Designing a minibinder against CcmA

CcmA is a bacterial cell shape determination protein. The site considered here was a run of beta strands and connecting loops toward the end of its sequence, offering backbone hydrogen bonds, hydrophobic side chains and several charges.

The target sequence, possibly a single domain of the protein: MVGKKTKNISIVDKGLSAEGSFTTPGKLIVKGTIKGTLKCEEVIIAQEGAVYAIAEAARITIGGKFDGELSAAEELMILPTGRCSGKISCRDLIVEAGGKLNAEVNCIDSRDLKSGKKVSGTDKEGE

The starting 64-residue minibinder: NPPSSRIYFRAKDADTGEYLYIDLSELFKGKKSGKLNIDIPAEYEVTKSEAQEEIIKLILAKNQ

Predicted starting complex, target first:
Amino acid sequence: MVGKKTKNISIVDKGLSAEGSFTTPGKLIVKGTIKGTLKCEEVIIAQEGAVYAIAEAARITIGGKFDGELSAAEELMILPTGRCSGKISCRDLIVEAGGKLNAEVNCIDSRDLKSGKKVSGTDKEGE
Amino acid sequence: NPPSSRIYFRAKDADTGEYLYIDLSELFKGKKSGKLNIDIPAEYEVTKSEAQEEIIKLILAKNQ
């Protein structure tokens, strides 16, 4: 075997249609159609690809169609050919001209997530 | 120092080939979530500050 990689590359080629739960520690490239749930490190939806799913990744790049719910812990990028709708949660969101986004957006901010508890008052005693 | 969430629209400058970024976080007015509808044509030119202002107006009008 060519040494093990900590990150796999999976490809759903044009013409493949699949439904189910898909989990990979690495990158998923979608040129066909996927429905269901996805949990990956990175998802790239090619222009010809479509995903109808609840998806969780660090980075998601949409050049085709996404509809559903997605969580991109680091970045969601919508390319000029991309179309994204539904519900999204992400830290960084980039929409390029030509791309279409129509979604409820929840901005993930590590500072905002800890704003109620980030105060160092837990160890600072007034008494 | 630690980065915060950033929401950007970007368009390629036709003259230089570089990207112009428009910060969209102001659309949320300090909230963590909201509806966002972005639909700016790919051929929209952003080579001048006038074009950038027009794109911002289009985005604001659609996301009021």

All structures and outcomes described here were predicted by a model, and none came from an experiment.

In the starting complex, binder R6, Y8 and R10 paired backbone to backbone with target R91, L93, V95 and A97. A second binder stretch, K32 to I40, paired with the target from C107 back to G98. Binder I7, F9, F28, L36 and I38 rested against hydrophobic target side chains. Throughout, residues numbered 90 or above belong to the target, and lower numbers to the binder. A script made each candidate by substitution in the current lead, meaning the best design so far.

The first candidate, F9->I with D39->S, was predicted to diminish binding. Binder F9 had lain against target V95 and A97, and loop residue D39 against target K100. The model could not place the variant reliably, so the cost of shrinking either side chain remained unclear.

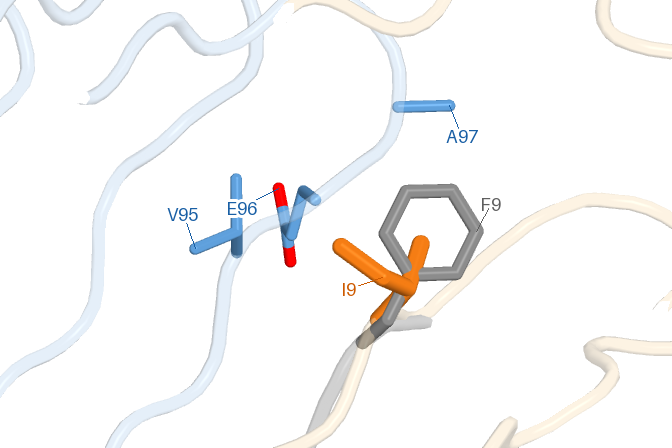
F9->I beside target V95, E96 and A97, with the old side chain gray, the new one orange and target residues blue. In every panel, a dashed line is a polar contact in that particular model; only those that persist from model to model count as bonds in the text.

Pairing F9->L with G34->A made binding far less likely, by the model. The aromatic ring was again removed, and a methyl group was added where the binder's third strand paired with target V105. No dependable complex emerged to show which mattered.

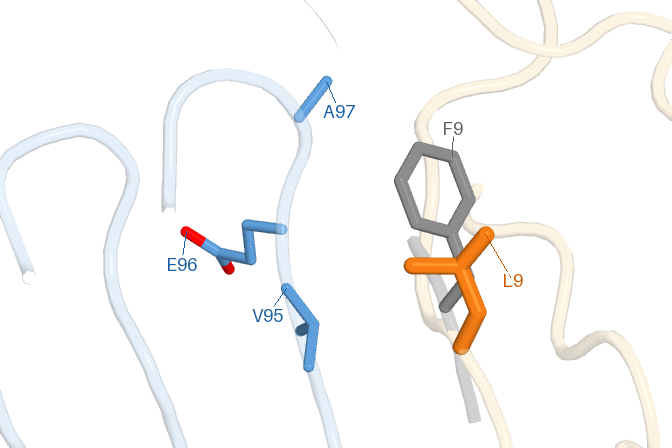
F9->L near target V95, E96 and A97.

I7->T, R10->F and I38->G together were computed to be highly unfavorable. They took away the hydrophobic isoleucines facing target L93 and C107 (I7) and V95 and L101 (I38), plus the charge behind R10's salt bridge to target E96. Any of these could have hurt, and the resulting arrangement was uncertain.

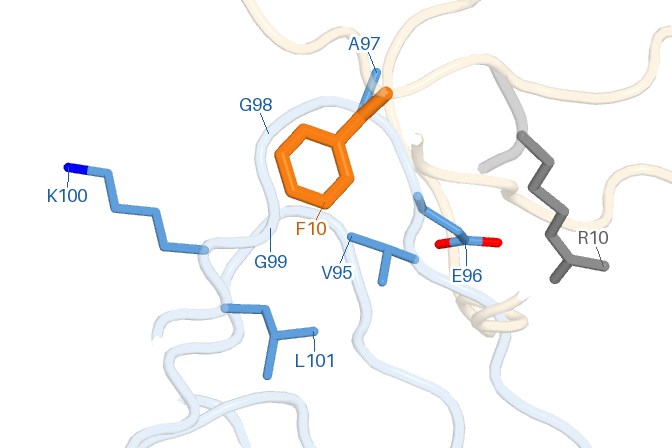
R10->F, overlaid on the earlier pose, with target residues V95 through L101.

G34->K alone was predicted to boost binding greatly and became the current lead. The backbone bond to target V105 survived, while hydrogen bonding to target E104 passed from position 34 to binder S33, and R6 lost its backbone bond to target R91. The lysine side chain found no steady partner. It may have steadied the strand, since glycine is unusually flexible, or suited the negative charge of nearby E104.

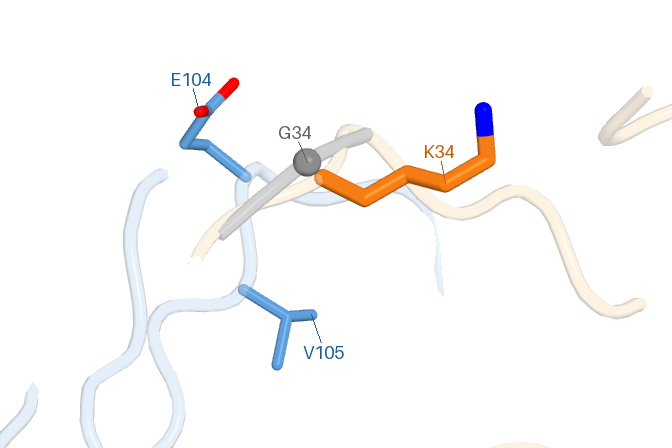
G34->K beside target E104 and V105.

The combination of S5->P and E43->D was less likely to bind, by the model. Neither loop position held a steady target contact in the current lead or the candidate. Elsewhere, binder R10 came away from target I94, and K35 from target N102, suggesting an indirect effect.

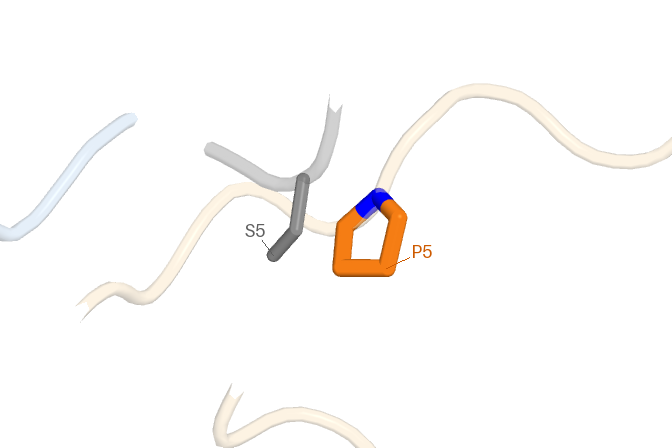
S5->P, with no target residue close enough to draw.

On its own, S5->P was also computed to be unfavorable. Proline reached target C107, and R6 regained its backbone bond to target R91, but binder K35 lost its contacts with target N102 and A103. Proline restricts the backbone, which may have shifted how the adjoining strand sat.

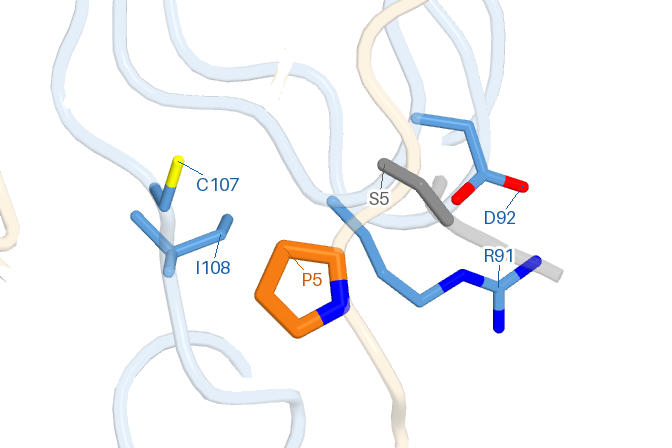
S5->P with target R91, D92, C107 and I108, the old binder overlaid on the new pose.

Joining S5->P to L20->I was predicted to diminish binding as well. Proline again met target C107, while position 20, in the second strand, had no lasting target contact as either residue. The contacts did not explain the decline.

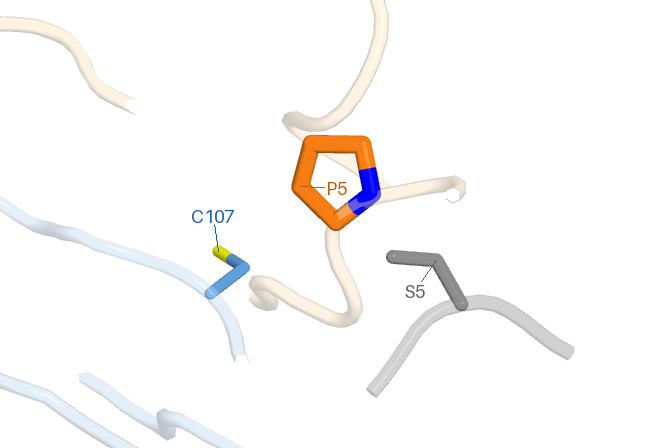
S5->P near target C107, the old binder overlaid on the new pose.

A candidate carrying R6->Y, F9->L and D39->Q was far less likely to bind, by the model. Binder R6 had formed a salt bridge with target D92, which tyrosine cannot supply, and the side chains facing target V95, A97 and K100 changed too. As with both earlier replacements of F9, the binder's placement was unresolved.

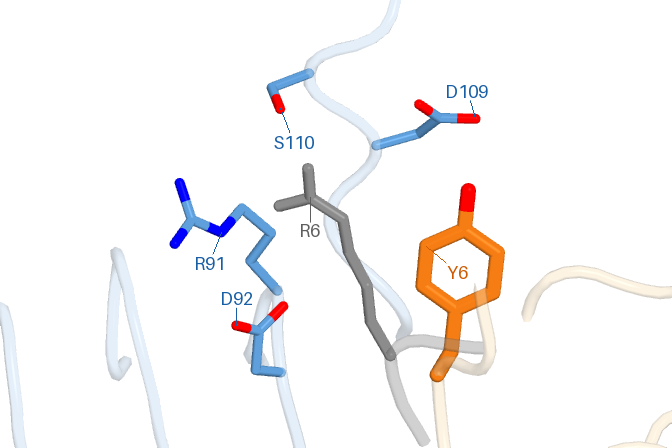
R6->Y, overlaid on the earlier pose, with target R91, D92, D109 and S110.

P3->D with S4->E was computed to be unfavorable. These loop positions had made no steady target contact, and the new acids only grazed target R91 and its surroundings. Binder S5 and R6 actually gained contacts, so the cause was unclear, although the acidic target residues D92 and D109 lay close to the added negative charges.

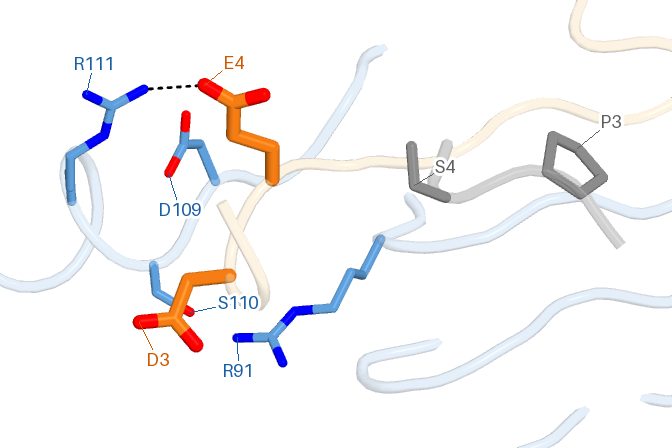
P3->D and S4->E with target R91, D109, S110 and R111, the old binder overlaid on the new pose.

R6->E plus K34->W was predicted to diminish binding sharply. There was no trustworthy structure to inspect, but glutamate would put a like charge beside target D92, formerly R6's salt bridge partner. Tryptophan also replaced the helpful lysine opposite target V105, so either change could have been responsible.

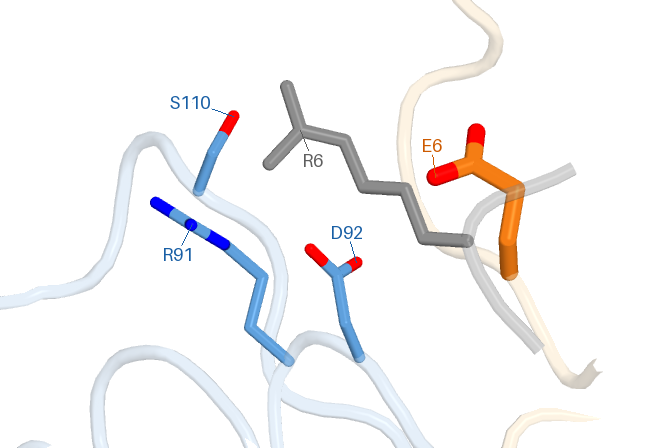
R6->E near target R91, D92 and S110.

S4->E, A11->V and L60->E made binding more likely, by the model, and all three entered the current lead. Binder E4 gained a hydrogen bond to target S110, and V11 settled against target A97, which the smaller alanine had only brushed. Position 60, in the second helix, stayed out of contact. F9 also reached target E96, while R10 and L36 lost contact with target I94 and L101, respectively. No single substitution could be credited.

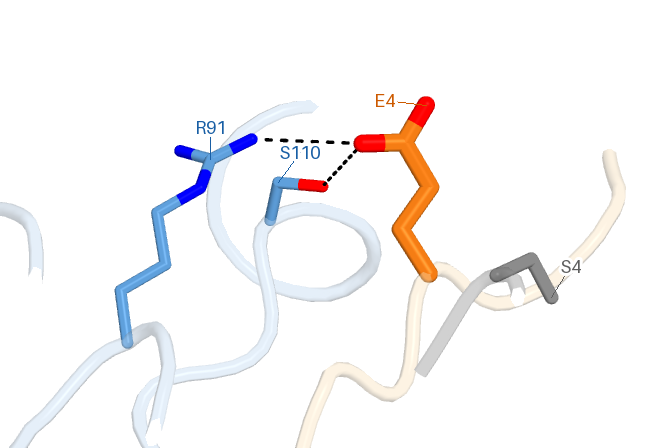
S4->E with target R91 and S110, the old binder overlaid on the new pose.

The set F28->R, K32->Q and L36->V was computed to be strongly unfavorable. Binder F28 had covered target V105 and C107 from the first helix, L36 had also touched V105, and K32 had formed a salt bridge with target D112. The variant could not be placed with confidence. Plausibly, it suffered from adding a charge to a hydrophobic cluster, trimming that cluster or losing the ion pair.

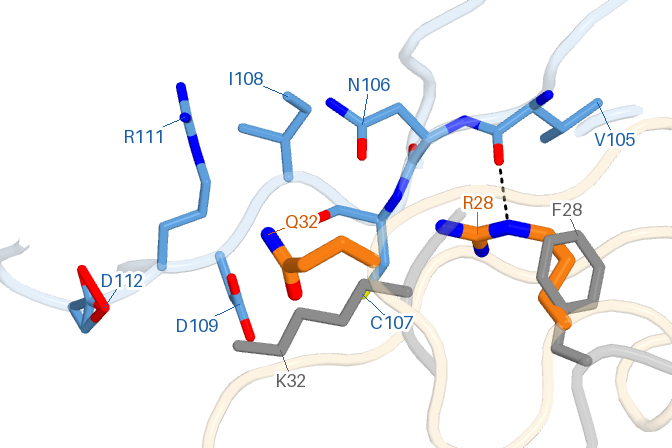
K32->Q and F28->R near target residues including V105, C107 and D112.

The single substitution I40->M was predicted to diminish binding greatly. This loop residue kept its backbone bond to target G98, yet binder K32 lost its salt bridge to target D112, and K35 parted from target N102 and A103. Branched isoleucine may have braced this stretch of the binder better than flexible methionine.

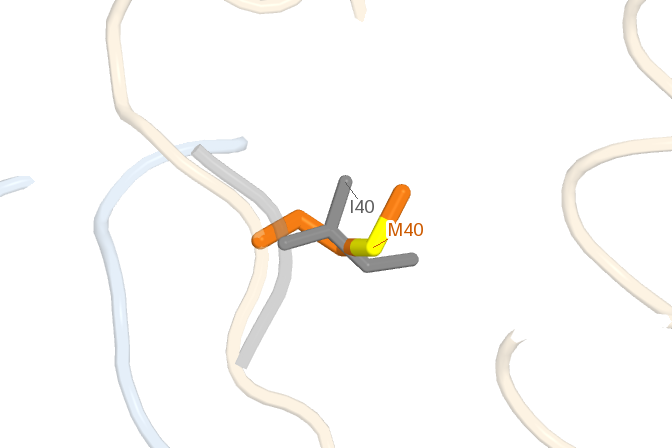
I40->M, with no target residue near enough to be shown.

S25->M with A61->K was computed to be favorable, giving a new current lead. Serine in the first helix had made no steady target contact, whereas the longer, nonpolar methionine reached target C107, which I7 and F28 also touched. Position 61 remained off the interface. Better coverage of C107 was a plausible explanation, although the two changes were not separated.

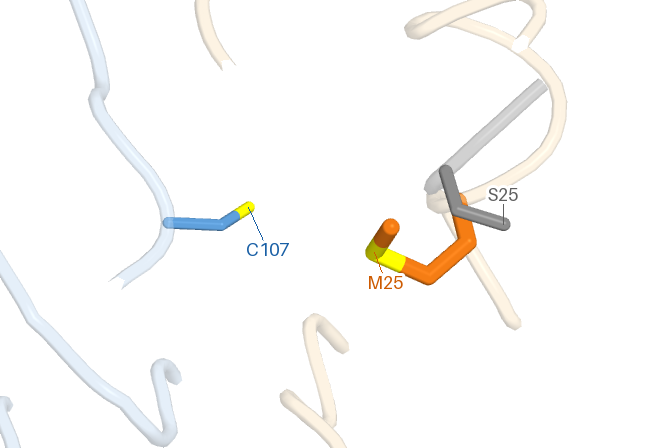
S25->M beside target C107.

With I7->T and K35->S, binding became far less likely, by the model. Threonine still touched target L93 but no longer C107. Binder K35 had lain along target N102 and A103, whereas serine only skimmed A103 and E104. Smaller side chains thus thinned the packing on both interface strands, probably explaining the drop.

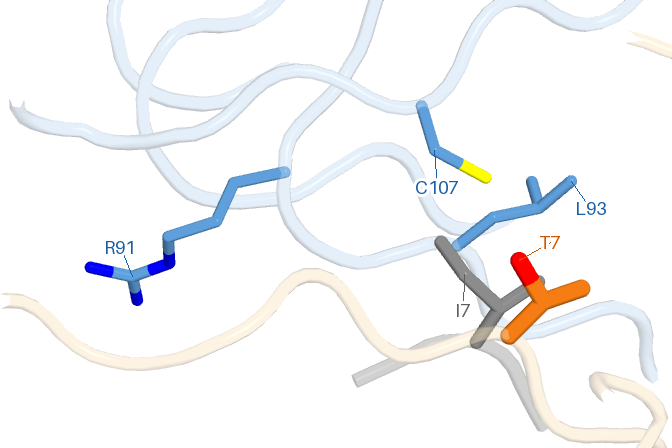
I7->T with target R91, L93 and C107.

R6->A, R10->Q and P41->K were together predicted to diminish binding steeply. Positions 6 and 10 kept their backbone bonds, but alanine lost the packing against target D92, and glutamine exchanged the salt bridge with target E96 for a hydrogen bond. Position 41 stayed marginal, V11 left target A97, and S33 gained a hydrogen bond to target N106. Strand pairing alone appeared insufficient.

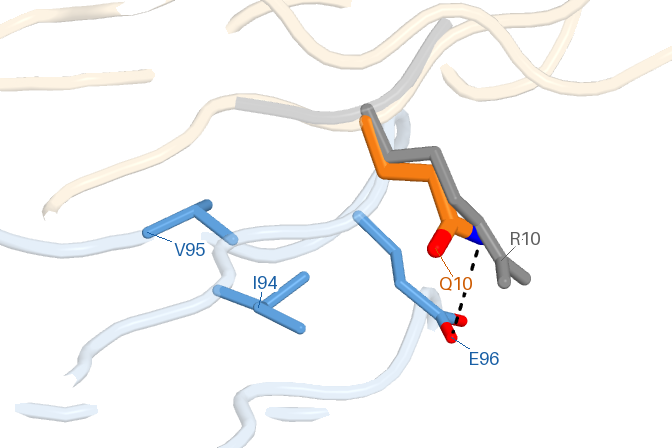
R10->Q beside target I94, V95 and E96.

P3->D with I55->V was predicted to boost binding, and both were kept. Unlike proline, aspartate has a backbone NH, and D3 formed a new backbone bond with target S110. Position 55, in the second helix, made no steady target contact. Binder Y21 also reached target I94 and S33 bonded to the backbone of target V105, while V11 lost target A97. P3->D had earlier appeared in an unfavorable candidate, so the gain may have depended on context or on I55->V.

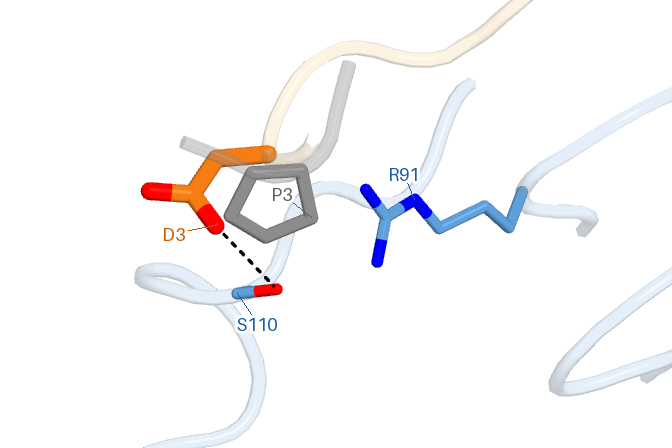
P3->D near target R91 and S110.

N1->G, S5->P and I22->V left predicted binding about unchanged, and the current lead stayed. By now, binder S5 was hydrogen bonding to the backbone of target C90, R91 and I108. Proline gave up those bonds but still touched R91 and C107 and added D109, perhaps in compensation. Positions 1 and 22 had no steady target contacts.

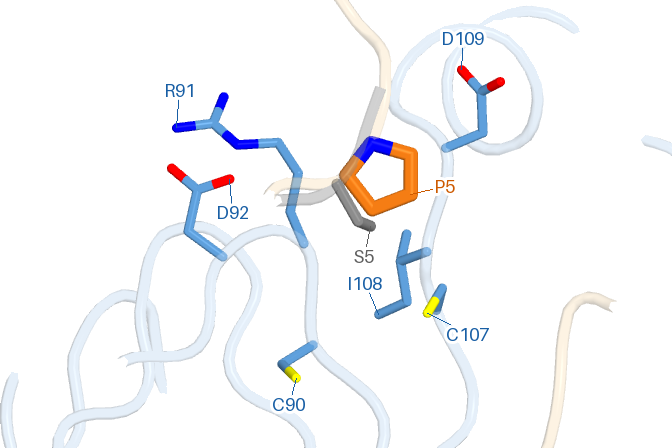
S5->P with target C90, R91, D92, C107, I108 and D109.

The best design overall carried P3->D, S4->E, A11->V, S25->M, G34->K, I55->V, L60->E and A61->K. By the model, it was far more likely to bind than the starting design, and its interface was confidently predicted.

Its sequence: NPDESRIYFRVKDADTGEYLYIDLMELFKGKKSKKLNIDIPAEYEVTKSEAQEEVIKLIEKKNQ

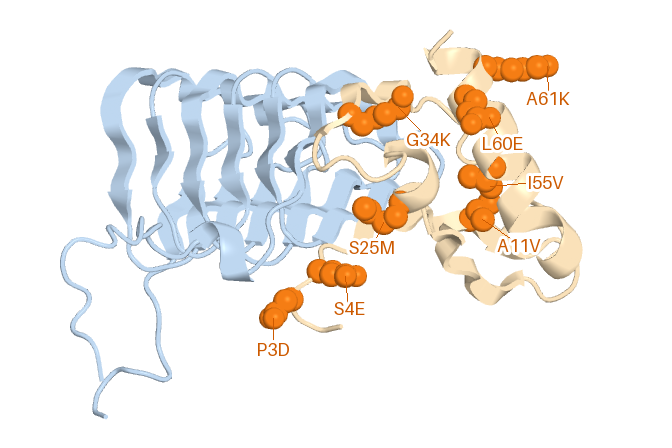
The final complex, with the target pale blue, the binder pale orange and side chains that differ from the start as orange spheres.

For this target, the predictions favored two stretches of backbone pairing, at binder positions 6 to 10 and 32 to 40, supported by sizeable hydrophobic side chains. I7, M25 and F28 gathered around target C107, while F9, L36 and I38 covered target V95, L101 and V105. Positive charges suited the acidic target residues, with R10 at E96, K32 at D112 and R6 near D92, and the long side chain of K35 lay along N102 and A103. Most of these preferences were inferred from combined substitutions. The clearest single results favored lysine over glycine at 34 and isoleucine over methionine at 40.

The predictions argued against shrinking the hydrophobic contacts, putting charge among them, or removing or reversing those positive charges. They also favored keeping serine at 5, where no candidate with proline improved on the current lead.